Scientist: The target is a DUF3343 domain-containing protein from Tissierellales.

Target sequence: MAGRKYYLTVIRSRNHAVKLHYVLDILDSNKFHLVSTPCEIQAGCSYSIKFYNLNDLSIIENEAKELSIEIFGTFSFERKEGKNIIKRIN

Starting minibinder: NKKIKKILREFLLNVIKNAEKNAGNPTKALKEFQKDFFKAAKRIKKVAGGDDEKAKKFLERVYKKSFALLFLPLYFASSNQ

Computed backbone of the complex, before any changes:
């Protein structure tokens, strides 16, 4: 059973993640969601921006750059054959 | 709407700068926020054209969300990240 593929852009600073999410949500409602970073990524106790269209990554990168917010990395999540497949995109 | 997003982006960047610059001076932070918001609201109403009630509802949502953004530094001051 396949789940919907999604992406997490990880931001190690909690304050920065919340700030970036507020900006993204105001500019593009319902595209970007703030979630806790899964432990599998080994980015500490951090937050991530969850989204479903890889083309939207450039929006996150542009807004982070304007705000001088450091991105740890972006990861894809996909469930295949009963397993969670995690790949680093950036 | 492309023009409205541009106006909002400029406004939001100013809100963030204001929040950082005026941390510890909430009266000044609020005054500058309101000035910046009314300037952006005027520009958005001009671009949207005509439907004052729809623009008012949209601008109320923007005000509430961006107001929270103004005070994020205070909220996280104790964590000092």
């Amino acid at each position: 059973m396949a789940g919907r593929k999604y992406y997490l852009t990880v931001i190690r600073s909690r304050n920065h993640a919340v700030k970036l999410h507020y900006v993204l949500d105001i500019l593009d409602s319902n595209k970007f969601h703030l979630v806790s970073t899964p432990c599998e990524i080994q980015a500490g106790c951090s937050y991530s921006i969850k989204f479903y269209n890889l083309n939207d990554l450039s929006i996150i990168e542009n807004e982070a750059k304007e705000l001088s917010i450091e991105i740890f990395g972006t990861f894809s999540f996909e469930r295949k054959e009963g397993k969670n497949i995690i790949k680093r995109i950036n | 709407n492309k023009k409205i997003k541009k106006i909002l982006r400029e406004f939001l960047l100013n809100v963030i700068k204001n929040a950082e610059k005026n941390a510890g001076n909430p009266t000044k932070a609020l005054k500058e926020f309101q000035k910046d918001f009314f300037k952006a609201a005027k520009r958005i109403k001009k671009v949207a054209g005509g439907d004052d009630e729809k623009a008012k509802k949209f601008l109320e949502r923007v005000y509430k969300k961006s107001f929270a953004l103004l005070f994020l530094p205070l909220y996280f001051a104790s964590s000092n990240q």

Structures and binding outcomes alike are a model's predictions about the interface, not measurements.

The first trial is L13Y, in the binder's first helix, where leucine rests against target L67. How does it fare?

Colleague: It ranks higher than the start and becomes the baseline. Y13 keeps L67, reaches target E66 and hydrogen-bonds to target E63. Tyrosine probably suits this mixed patch because its ring covers nonpolar surface while its hydroxyl meets an acid.

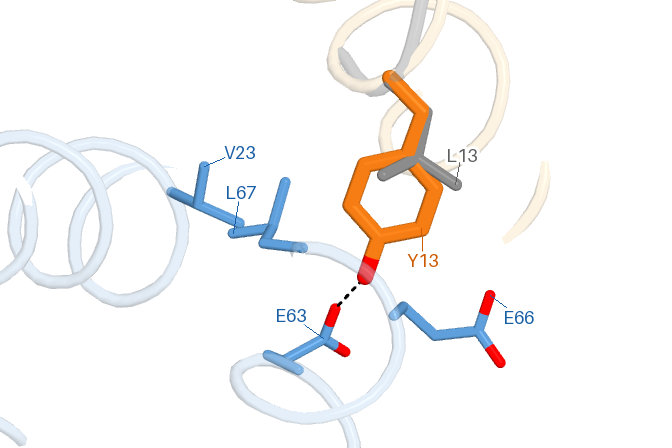
L13Y with target V23, E63, E66 and L67; in close-ups, the old side chain is gray, the new one orange and the target blue. Here and below, any dashes link polar atoms that lie close in one sampled model; only those that persist from model to model count as bonds in the text.

Scientist: In the binder's third helix, K65 forms a salt bridge with target D25 and lies against I26. What does K65V do?

Colleague: It is predicted to diminish binding. Valine touches target Y22 and I26 but cannot pair with D25. Binder R61 picks up that acid, while binder E20 loses its bridge to target K19. Lysine seems useful for offering both a hydrocarbon stem and a charged tip.

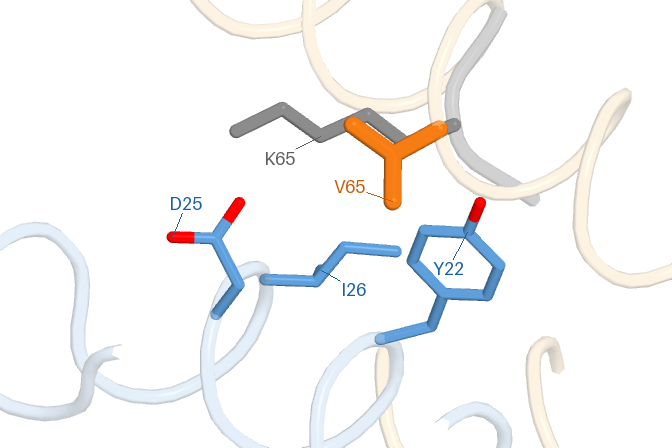
K65V with target Y22, D25 and I26.

Scientist: Further along that helix, L72 sits against target V18, K19 and Y22. What about L72F?

Colleague: The ranking is about the same, so leucine stays. The ring meets the same residues. Binder R61 gains hydrogen bonds to the target backbone and binder F76 loses target R14, but the extra bulk brings no evident benefit.

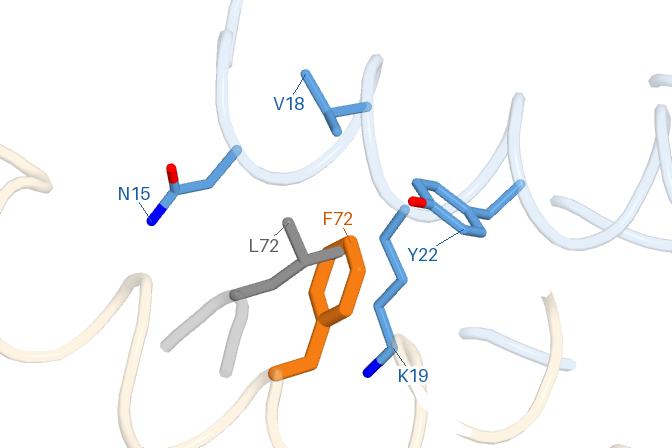
L72F with target N15, V18, K19 and Y22.

Scientist: L8, in the first helix, only grazes target I26 and L27. How does L8A compare?

Colleague: It ranks lower. Alanine just brushes L27, and binder L12 loses target V23. Despite its light contact, leucine may help fill out the hydrophobic patch and support its neighbor.

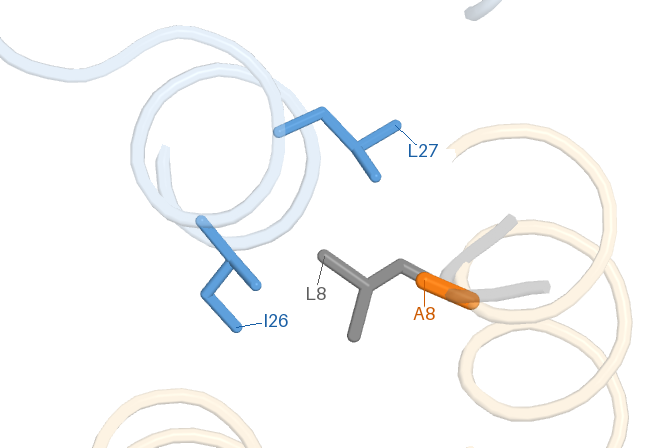
L8A with target I26 and L27.

Scientist: E32, in the binder's second helix, has no lasting contact with the target. And E32D?

Colleague: Predicted binding is essentially unchanged, and the baseline stands. Aspartate makes no steady contact either, so shortening the side chain while keeping its charge seems to matter little here.

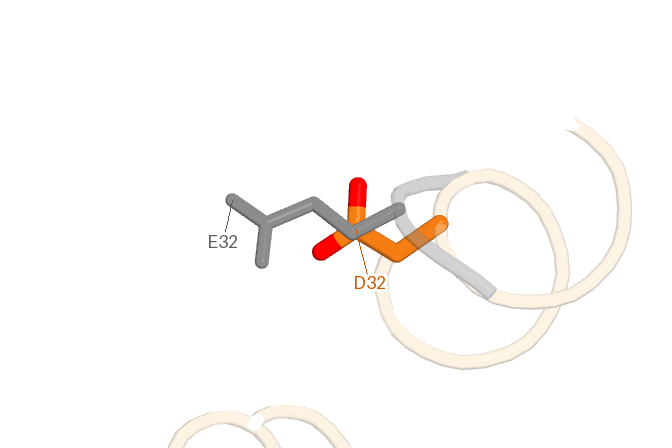
E32D, with no target residue near enough to draw.

Scientist: A68, in the third helix, touches target Y22. What happens with A68F?

Colleague: It comes out roughly level and is not kept. Phenylalanine still meets only Y22. Elsewhere, binder R61 gains a hydrogen bond to the backbone of target D25, and the bridge from binder E20 to target K19 disappears.

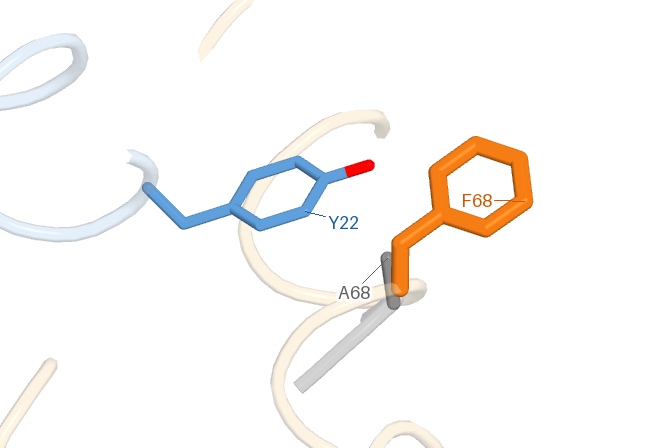
A68F with target Y22.

Scientist: L12, in the first helix, nestles against target V23, I26 and L27. What does L12F give?

Colleague: A large drop in rank. The model cannot place this binder with confidence, so there are no new contacts to interpret. Possibly the rigid ring is too bulky for a spot that leucine fits closely.

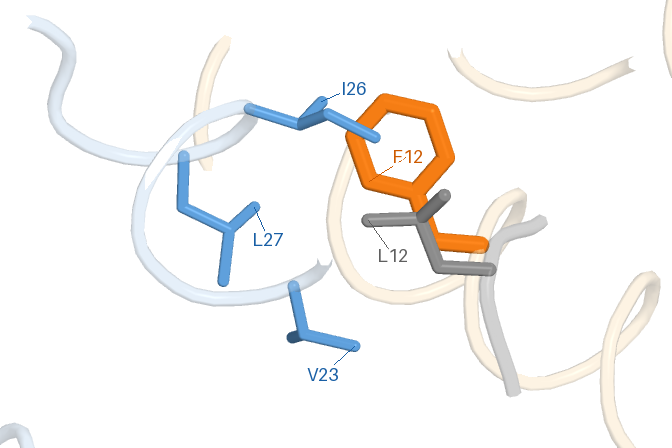
L12F with target V23, I26 and L27.

Scientist: Back at the alanine touching target Y22, what about A68Y?

Colleague: Little changes in the ranking, and alanine stays. Tyrosine contacts Y22 and finds no additional partner. Both aromatic replacements are tolerated, which suggests spare room with little to gain from filling it.

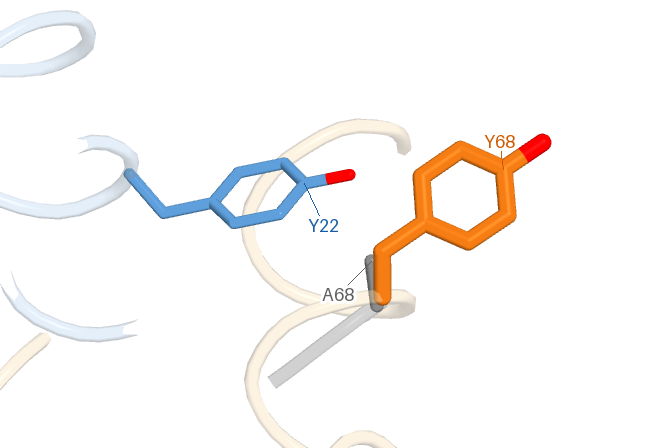
A68Y with target Y22.

Scientist: Q81, in the loop ending the binder, has only a glancing contact with target N15. How does Q81H do?

Colleague: It ranks about even with the baseline and is left out. Histidine has no steady target contact, so the original touch probably contributes little.

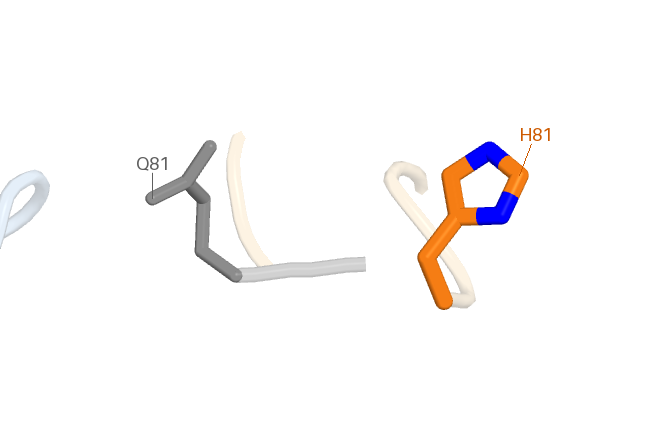
Q81H, with the old binder laid onto the new pose and no target residue near enough to draw.

Scientist: I16, in the first helix, leans on target K19. What is the result of I16N?

Colleague: The edit is predicted to diminish binding. Asparagine hydrogen-bonds to K19 and touches target L67, but binder Y13 loses its own contact with L67. The new bond apparently does not make up for losing a hydrophobic side chain beside the lysine's stem.

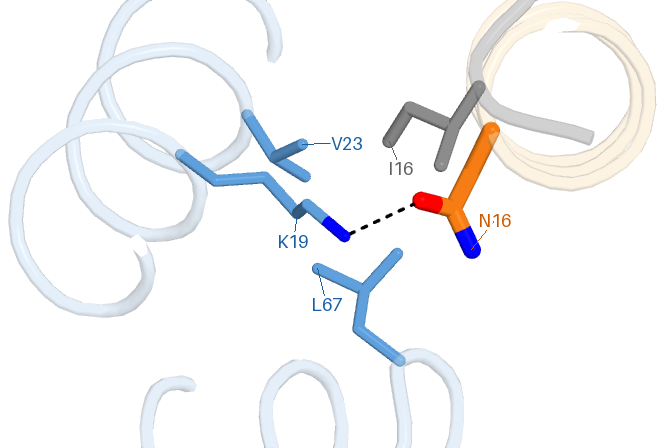
I16N with target K19, V23 and L67.

Scientist: What about Q81R, at the terminal glutamine that skims target N15?

Colleague: There is no appreciable shift in rank, so glutamine remains. Like histidine, arginine finds no stable partner, as might be expected at a mobile chain end.

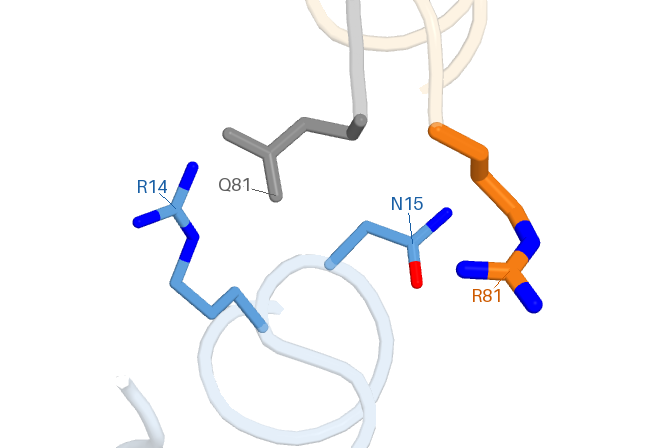
Q81R with target R14 and N15.

Scientist: Next is L8R, replacing the leucine that lightly touches target I26 and L27. Where does it land?

Colleague: Far lower than the baseline. Arginine lies against L27 and hydrogen-bonds to its backbone, and binder N80 gains a bond to target N15. However, binder K5 loses its salt bridge to target D28, while binder I16 and F76 lose target K19 and R14. A long, charged residue here may unsettle the wider interface. Taken with alanine, this suggests the position needs hydrophobic bulk.

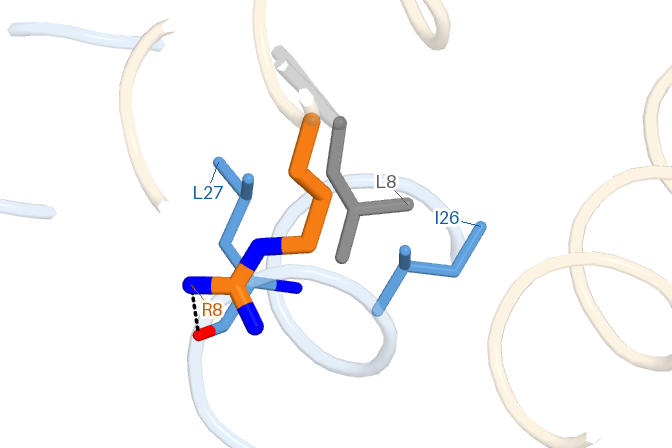
L8R with target I26 and L27.

Scientist: Binder A19, in the first helix, makes no steady target contact. What does A19G do?

Colleague: It is predicted to boost binding and joins L13Y in the baseline. Glycine has no steady contact either, and binder F76 loses target R14, so the contacts do not explain the gain. Glycine usually destabilizes helices, which makes this a poor basis for a general rule.

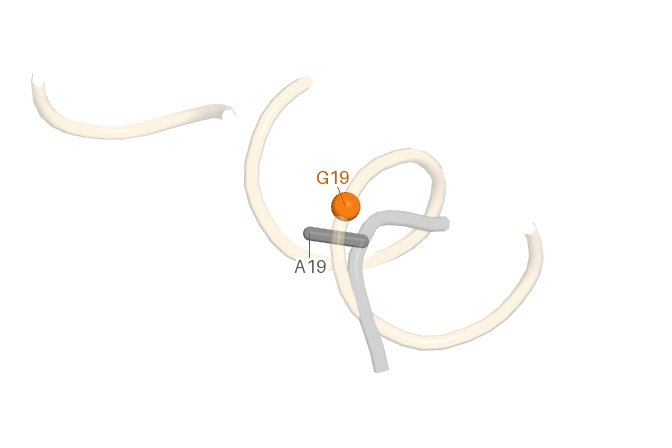
A19G, with no target residue near enough to draw.

Scientist: With G19 in place, how does L12F fare, at the leucine against target V23, I26 and L27?

Colleague: Again it ranks far lower, with no reliable docking arrangement. Seeing this in both backgrounds supports the idea that the site has little room for a ring.

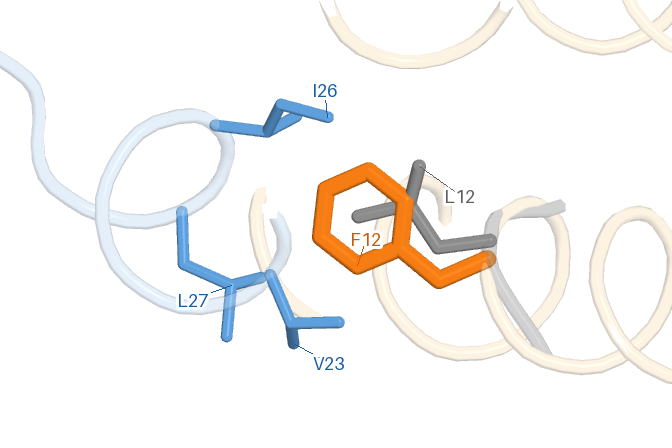
L12F in the G19 background, with target V23, I26 and L27.

Scientist: S66, in the binder's third helix, is only just in contact with target I26. What about S66V?

Colleague: Predicted binding is greatly diminished. Valine settles against I26, and other contacts rearrange. Among the changes, binder R9 gains a bridge to target E66, but binder V62, A68 and L72 lose target I26, Y22 and V18, respectively. The branched side chain may push the helix out of its seat.

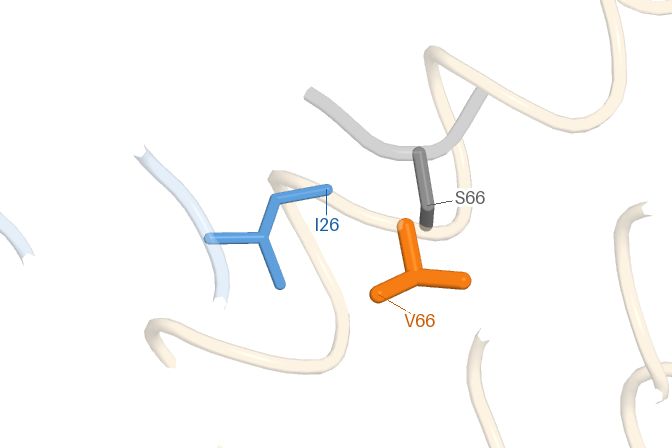
S66V with target I26.

Scientist: L72 still rests against target V18, K19 and Y22. What does L72F do on this baseline?

Colleague: This time it ranks lower. Phenylalanine keeps V18 and K19 but loses Y22. Binder L69 gains target V23, while binder L8 loses target L27. The ring was neutral before A19G, so its fit may depend on small differences in how the helices sit. In neither case does it beat leucine.

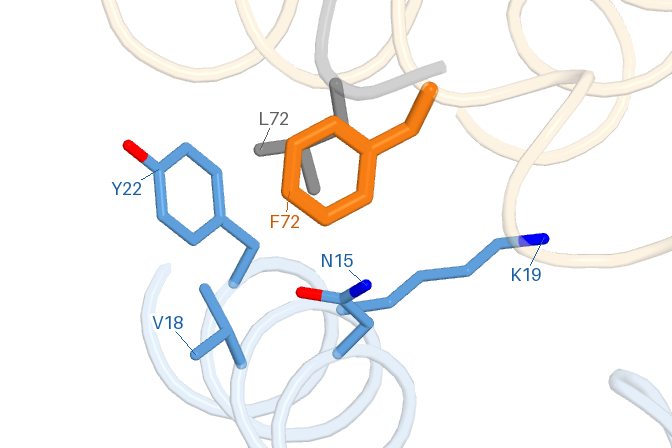
L72F in the G19 background, with target N15, V18, K19 and Y22.

Scientist: And S66Y, at the binder serine that grazes target I26?

Colleague: It falls far below the baseline, and the model finds no convincing placement for the binder. Since valine also fares badly, the likeliest reading is that this position has room only for something small.

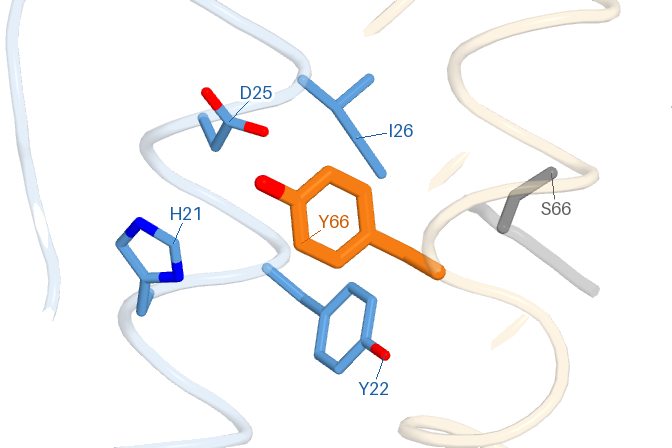
S66Y laid onto the earlier design's pose, with target H21, Y22, D25 and I26.

Scientist: K5, early in the first helix, forms a salt bridge with target D28. How does K5R compare?

Colleague: It ranks higher and enters the baseline. Arginine keeps the bridge and adds contact with target L27, although binder L12 loses target V23. Its longer reach and flat, charged end probably let it serve both the acid and the neighboring leucine.

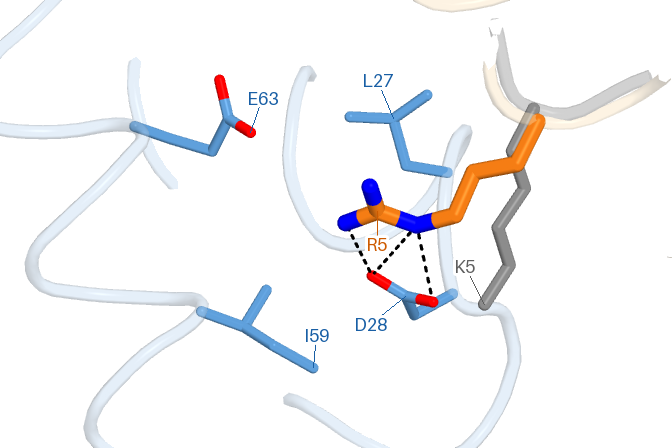
K5R with target L27, D28, I59 and E63.

Scientist: Which design is best overall?

Colleague: The one carrying L13Y, A19G and K5R. It ranks far higher than the start, and its interface is predicted with confidence.

Final sequence: NKKIRKILREFLYNVIKNGEKNAGNPTKALKEFQKDFFKAAKRIKKVAGGDDEKAKKFLERVYKKSFALLFLPLYFASSNQ

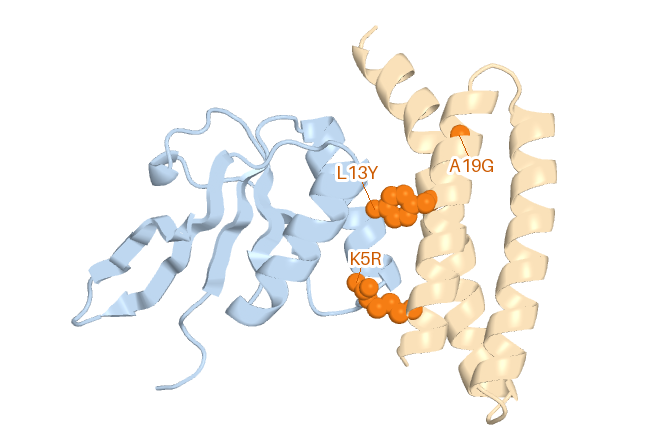
The final complex, with the target pale blue, the binder pale orange and side chains that differ from the start as orange spheres.

Scientist: What does this target want from a binder?

Colleague: The predictions favor a closely fitted hydrophobic center carried by the first and third helices. Binder L8, L12 and V62 cover target I26 and L27, binder I16 lies along target K19, and binder L72 and F76 cover the patch around target V18.

Around that center, they favor complementary polar groups. Binder R5 pairs with target D28, binder R61 and K65 with D25, and binder R9 with E63 and E66, while binder E20 meets target K19. Tyrosine at binder position 13 combines nonpolar contact with a hydrogen bond to target E63. Some of these residues, including R9, E20, R61, V62 and F76, are never edited, so their roles rest on modelled contacts alone. Glycine at binder position 19 is favored for unclear reasons.

On the binder, the predictions argue against phenylalanine at 12 or 72, enlarging S66, shrinking or charging L8, making I16 polar and replacing K65 with a short, uncharged residue. The edits at 32, 68 and 81 make little difference.